User: The target is an acetyl xylan esterase domain-containing protein from Halobacteriales.

Target sequence: MRGLAELANRSDEALGYRTCHTLQLHAQLFGRSLVGDRVWDVTCLLDFIEERSDIDDDRILVTGHSSGGAVALFSAAIDERIDAVAISSYFCTFEESIAAIDHCECNYVPGIAELGEQYDIAGLIAPRPFVATNGVEDDIFPIEGTKRAFERLQSIYTAAGAPEQCTLYIGDGGHEYYPDGVWPFVDDHF

Starting nanobody, numbered sequentially along the chain: QVQLVESGGGLVQAGGSLKVSCAASGRTLGLKTVAWFRQAPGKEREFVSGIDRSGRTQYADSVKGRFTISRDNTKNTVSLQMDSLKPEDTAVYYCAATSILIKSMDYEELFDYWGQGTQVTVSS

Here is the predicted structure of the unmutated complex.
Amino acid sequence: MRGLAELANRSDEALGYRTCHTLQLHAQLFGRSLVGDRVWDVTCLLDFIEERSDIDDDRILVTGHSSGGAVALFSAAIDERIDAVAISSYFCTFEESIAAIDHCECNYVPGIAELGEQYDIAGLIAPRPFVATNGVEDDIFPIEGTKRAFERLQSIYTAAGAPEQCTLYIGDGGHEYYPDGVWPFVDDHF
Amino acid sequence: QVQLVESGGGLVQAGGSLKVSCAASGRTLGLKTVAWFRQAPGKEREFVSGIDRSGRTQYADSVKGRFTISRDNTKNTVSLQMDSLKPEDTAVYYCAATSILIKSMDYEELFDYWGQGTQVTVSS
């Protein structure tokens, strides 16, 4: 019933901060970024799923945490085959997060700030179901930036005729996964 | 633009009951969480109770077992039934709403829309 495109990846934690730094810099030598490479991997997985007759590819949810949340966001923004997205501990303005606070280099997409803010990119997903989950105490995706980004996204979703299709859940902790915000969203919209 | 209007406040004897209601109007489809806060003279505003669109509720310790929050989606109203009232419950009661879901609803900075408040006075 669900596709194989669900992505919950915490690879940066497993590889350490130094590995993320080196991998991003190496990708830049070839005019790429880690986010771009990982979004390409999602695209390839979706191509694979379409070739299989035994997979229901009209109910695809992509989810990711932290840098995996960035991959989920950008994948859903550029690929309409993704039916819904759940972003864990990434959603915020670029201004108040990756532009103001030290992050693993894998969160940086060269030139992205000239194109728009994170909420503009998330707006490309409208009217498809969107949930972001963030912690009130997250010190690298601060709640004030997350609230501001969601206010802007909600305006975009309202203009698209779908004000109920975007949701923000705020948990009590910091930079962590909040499953209580995702499960009810899936039940309500997917 | 969301507008919140509280009603049902008044004077009541200690041990009595009162029901306050919050009616929401305007662009209400995006509202996810509604809460009651209260402010007694000379004190900081404090959380009383909240309810979200899934029906999940929360209560401040000082009102648990005495107050019951409920909502009526057909009328866009949220009500707070207050039983066993004490003089310490005397306050202006404010309705607040937001378009986000919140695990702990007592974080008042996450509420974007506020009503004018309704006075509840509990005489001894």

Model: All structures and binding outcomes here are computer predictions, not measurements.

User: With the starting nanobody as the baseline, is L101Q, Y107Q and L110I in CDR3 a beneficial, detrimental or neutral combination?

Model: Highly detrimental, by prediction. In the baseline, L101 lies against the target's strand residues T167 and Y169, Y107 against its V136, and L110 against its K147 and I170. Polar glutamines may suit this packing poorly, but the variant has no reliable pose to check.

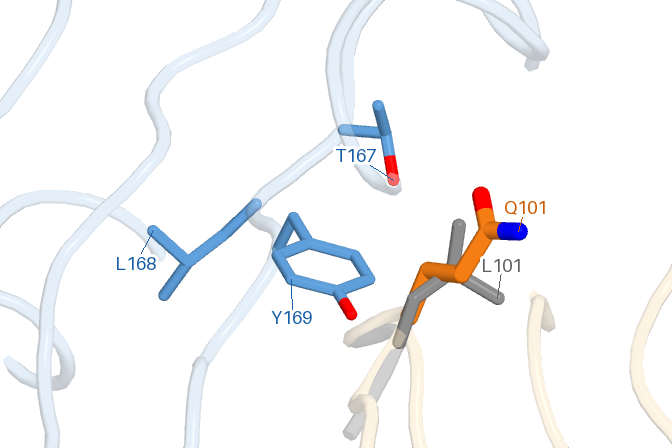
L101Q near target T167, L168 and Y169, with the old side chain gray, the new orange and target residues blue. The close-ups each come from a single predicted structure, whose polar contacts are dashed; the text goes by what most predictions agree on, which may be fewer bonds.

User: What happens to binding with R27Y, L29I, K103I and Y107E?

Model: It is predicted to get much weaker. The two CDR1 positions only graze the target beforehand, whereas K103 forms a salt bridge with target D180, which isoleucine cannot make. The variant's placement is uncertain, leaving the cause open.

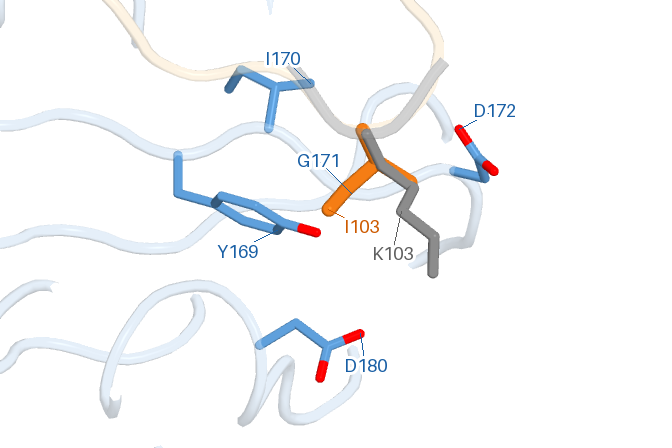
K103I, overlaid on the baseline pose, near target I170, D172 and D180.

User: Does the L29I, K103E and S104N variant bind more tightly than the baseline?

Model: No, about as tightly, as modelled. E103 keeps the backbone hydrogen bond to target I170 but puts a like charge near target D180. Added packing, by E103 on target Y169 and I29 on target P163 and E164, may compensate, as may a salt bridge from binder R53 to that E164. N104, like serine, hydrogen-bonds to target D172.

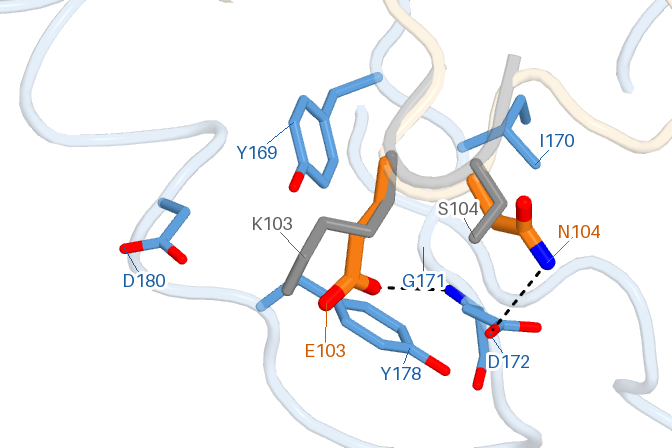
K103E and S104N near target Y169, D172 and D180.

User: Would I100T, L101I, E109D and L110V make a stronger or weaker candidate?

Model: Far weaker, the predictions suggest, with no trustworthy pose. Baseline I100 rests on the target's hydrophobic F150 and L168, where polar threonine may fit poorly. Two other side chains also shorten, so no single replacement takes the blame.

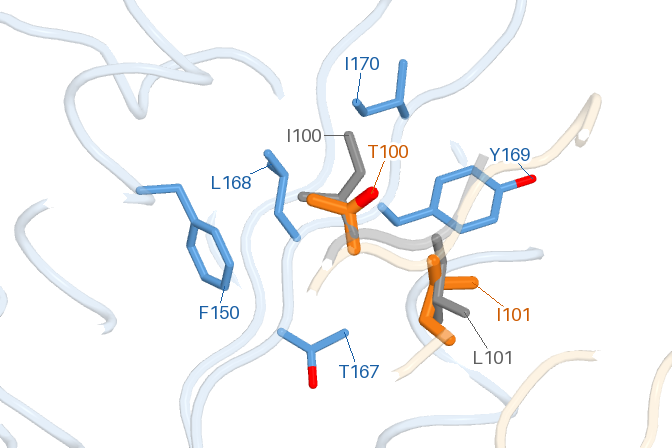
L101I and I100T near target F150, L168 and Y169.

User: Could K103E and Y107R boost affinity?

Model: Yes, predicted binding rises, and this becomes the baseline. R107 still leans on target V136 and adds a salt bridge to target D172, plausibly suiting that acidic loop. E103 gives up the bridge to target D180 but packs against target Y169 and hydrogen-bonds to D172's backbone, despite their like charges. Neither replacement is tested alone.

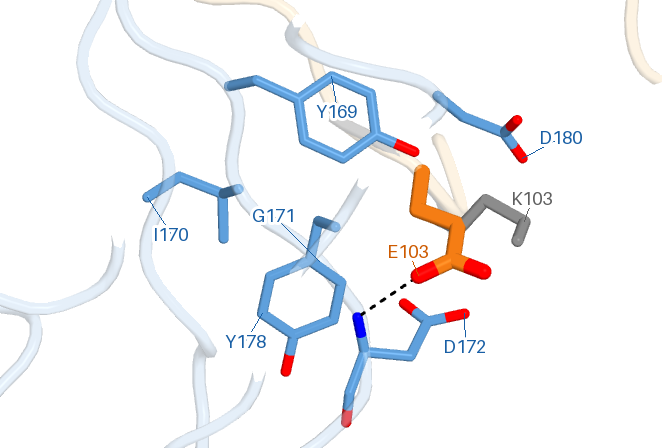
K103E near target Y169, D172 and D180.

User: How would you label S99N, I100V and I102L together?

Model: Beneficial, as computed, and all three join the baseline. N99 retains the hydrogen bond to target Q154 and adds packing against it and F150 on the same helix. V100 touches target I170 as well as F150 and L168, and L102 meets I170 more fully. A snugger hydrophobic fit may explain the gain.

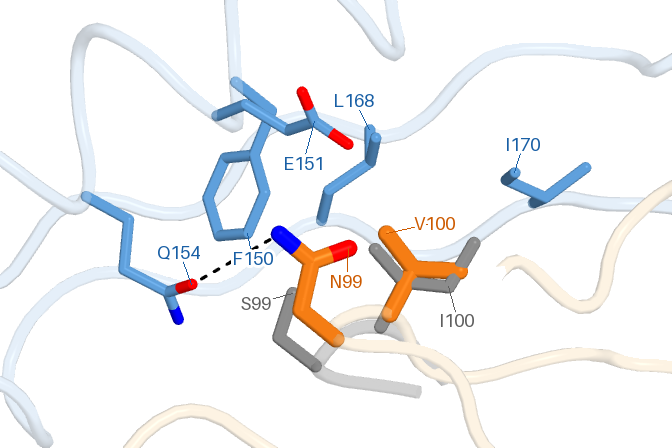
I100V and S99N near target F150, Q154, L168 and I170.

User: What happens if we go with N99L and L102F?

Model: Predicted binding weakens. Both positions keep their packing partners, but leucine cannot supply the side-chain hydrogen bond to target Q154. That loss is a plausible cause, though the bulkier F102 against target I170 could also contribute.

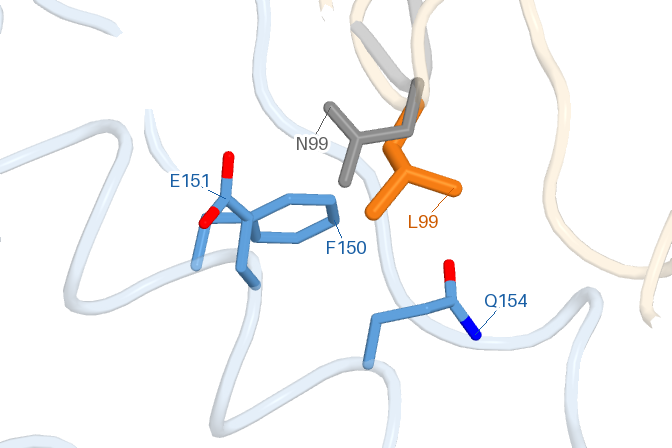
N99L near target F150, E151 and Q154.

User: Do L101I, L102N, S104N and R107G give tighter binding?

Model: No, much looser binding is expected. The pose shifts: positions 104 and 107 let go of target D172, and binder E103 loses its backbone bond to target I170. Glycine cannot replace arginine's salt bridge, which may help unseat this end of CDR3, although I101 stays paired with the target strand.

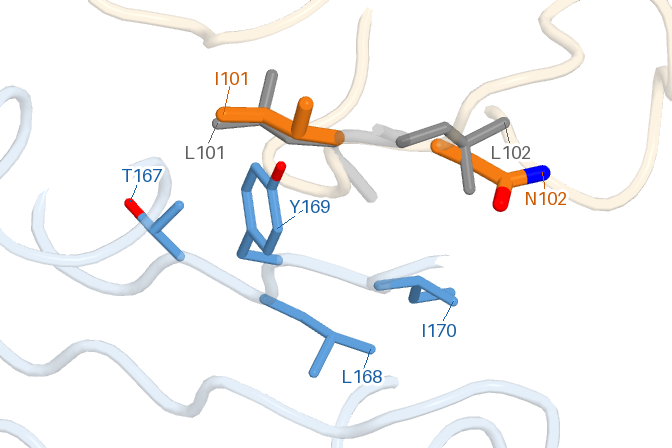
L101I and L102N along target T167 to I170.

User: Is the L29V, L101G, L102F and E109Y variant a stronger or weaker candidate?

Model: Much weaker, by prediction. G101 keeps the backbone bonds to target L168 and I170, but has no side chain to cover the target's T167 and Y169. Lost packing and extra flexibility may both cost binding. V29 moves from target P163 to E164, and Y109 only brushes the surface.

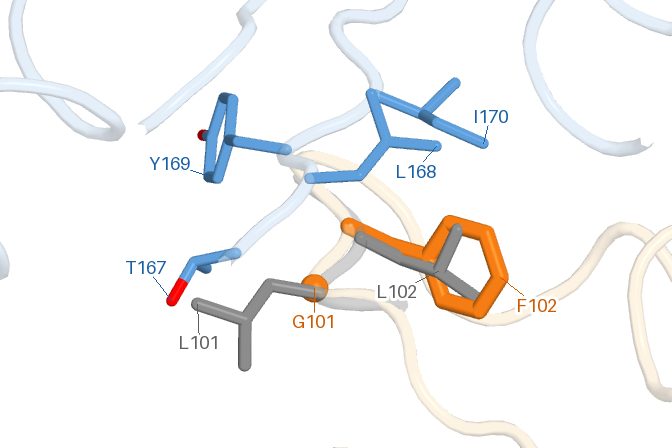
L101G and L102F along target T167 to I170.

User: Could L101Y, L102V, E103P and R107Y raise affinity?

Model: No, they are predicted to reduce it sharply. No dependable pose emerges, so only chemistry offers clues: proline lacks the backbone NH used in strand pairing, and tyrosine cannot reproduce R107's salt bridge to target D172.

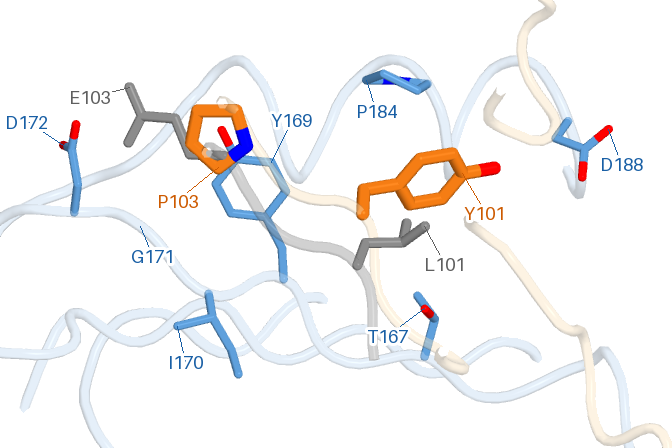
L101Y and E103P near target T167, Y169, I170 and D172.

User: Are L101I, E103P, S104N and E108Q beneficial, detrimental or neutral?

Model: Strongly detrimental, as modelled. I101 preserves leucine's contacts, N104 still bonds to target D172, and position 108 has no stable contact either way. P103, however, loses the hydrogen bonds to the backbones of target I170 and D172, suggesting that disrupted strand pairing matters.

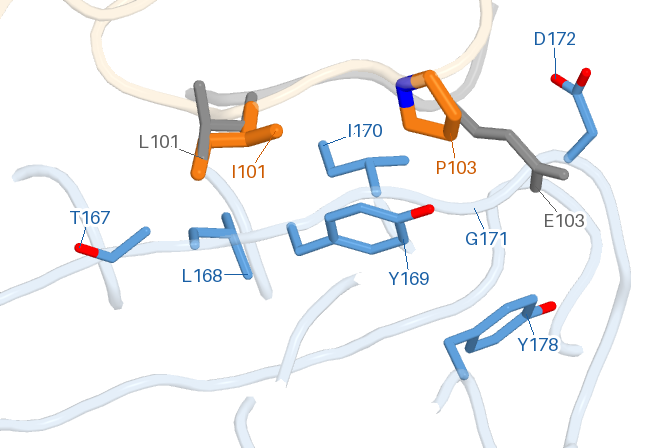
E103P and L101I near target Y169, I170 and D172.

User: What do V100L, L102Q, E103V and D112S do to binding?

Model: Computed binding gets far weaker, and the variant cannot be placed reliably. Serine cannot keep D112's salt bridge to target K147, valine cannot make E103's side-chain hydrogen bond, and glutamine brings polarity to a position facing target I170. Any of these might contribute.

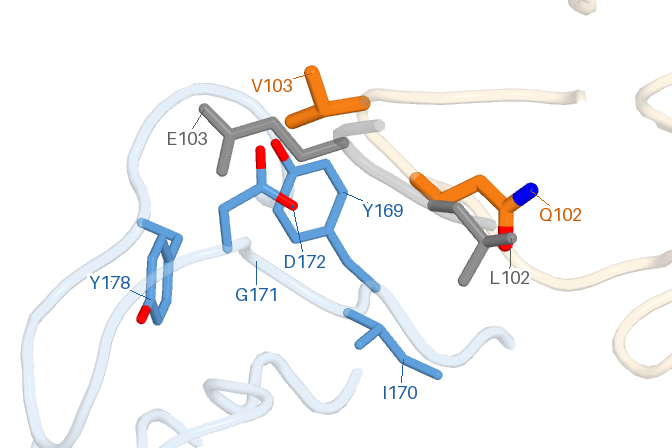
E103V and L102Q near target Y169, I170 and D172.

User: Does T98V with L101I bind more tightly than the baseline?

Model: No, predicted binding is about equal, so the baseline stays. T98 only skims target K147 to begin with. I101 keeps both backbone bonds and the packing on target Y169, apparently enough even though its contact with target T167 and binder N99's with target F150 drop out.

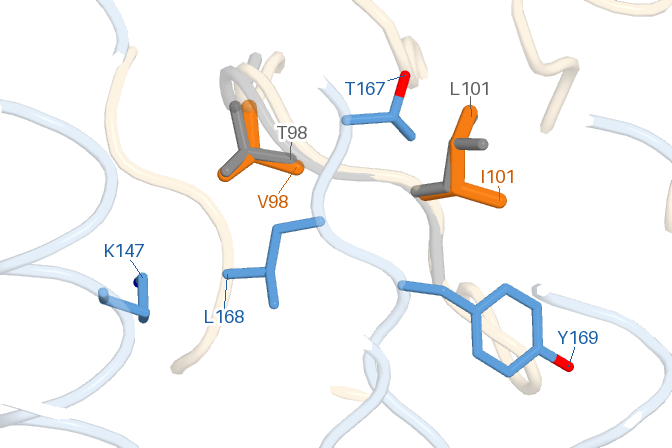
L101I and T98V near target K147, T167 and Y169.

User: Would T98S, L102V, R107Q and L110G strengthen or weaken the candidate?

Model: Weaken it greatly, the predictions indicate. Q107 loses hold of target V136 and D172, G110 loses target K147 and I170, and V102 scarcely reaches I170. Binder D112's salt bridge also disappears, suggesting that these CDR3 contacts support one another.

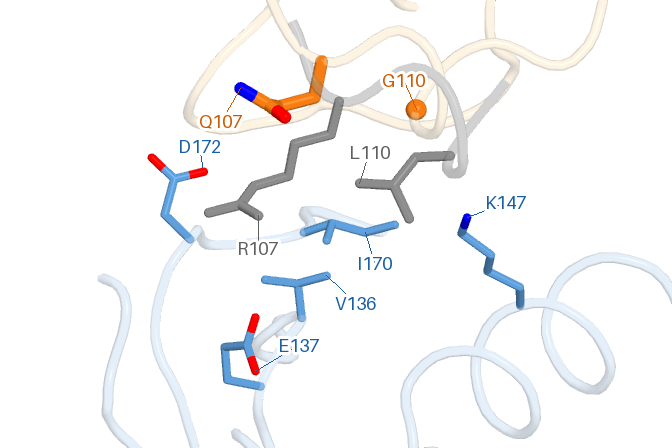
L110G and R107Q near target V136, K147, I170 and D172.

User: Could K32Y, S54N, L101I and S104N boost binding?

Model: Yes, predicted binding improves, making this the baseline. I101 keeps the strand contacts and N104 bonds to target D172, while Y32 in CDR1 and N54 in CDR2 make little or no contact. Nearby, binder L31 now rests on target P163 and E164, and binder R53 trades its salt bridge with E164 for a bond to that residue's backbone. The benefit may be indirect, and no one replacement can be credited.

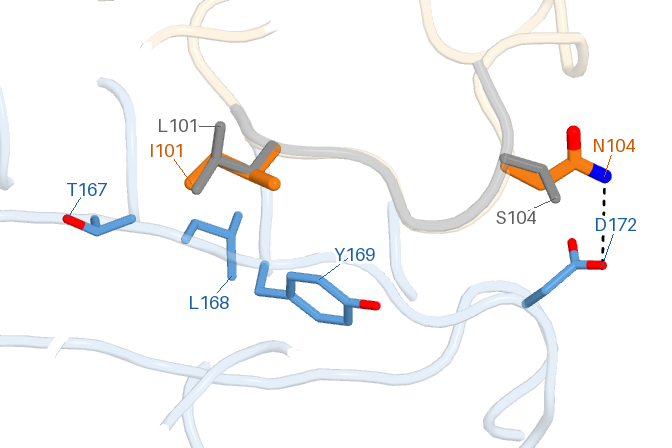
L101I and S104N near target T167, Y169 and D172.

User: Which design is best overall?

Model: That last variant, predicted to bind far better than the start. It carries K32Y, S54N, S99N, I100V, L101I, I102L, K103E, S104N and Y107R.

Final sequence: QVQLVESGGGLVQAGGSLKVSCAASGRTLGLYTVAWFRQAPGKEREFVSGIDRNGRTQYADSVKGRFTISRDNTKNTVSLQMDSLKPEDTAVYYCAATNVILENMDREELFDYWGQGTQVTVSS

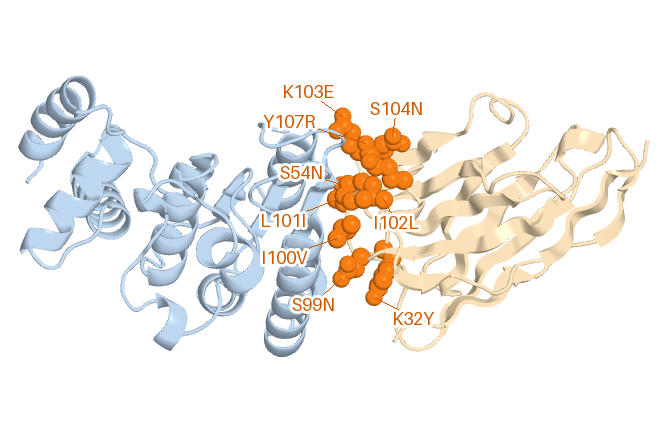
The final complex, with the target pale blue, the binder pale orange and side chains that differ from the start as orange spheres.

User: What does this target want from a binder?

Model: The predictions favor a CDR3 that pairs with the target's strand, through backbone bonds from binder 101 and 103 to target L168 and I170. They favor aliphatic side chains at 100 to 102, covering target F150 and L168 to I170, with either leucine or isoleucine at 101.

Around that core, they favor asparagine at 99 for target Q154, and glutamate at 103, serine or asparagine at 104 and arginine at 107 for the target's D172 loop. Binder L110 and D112 hold target K147, while L31 and R53 engage the region around target E164.

They disfavor proline at 103, glycine at 101, 107 or 110, and polar replacements in the hydrophobic core, although each of these warnings comes from variants with several replacements at once.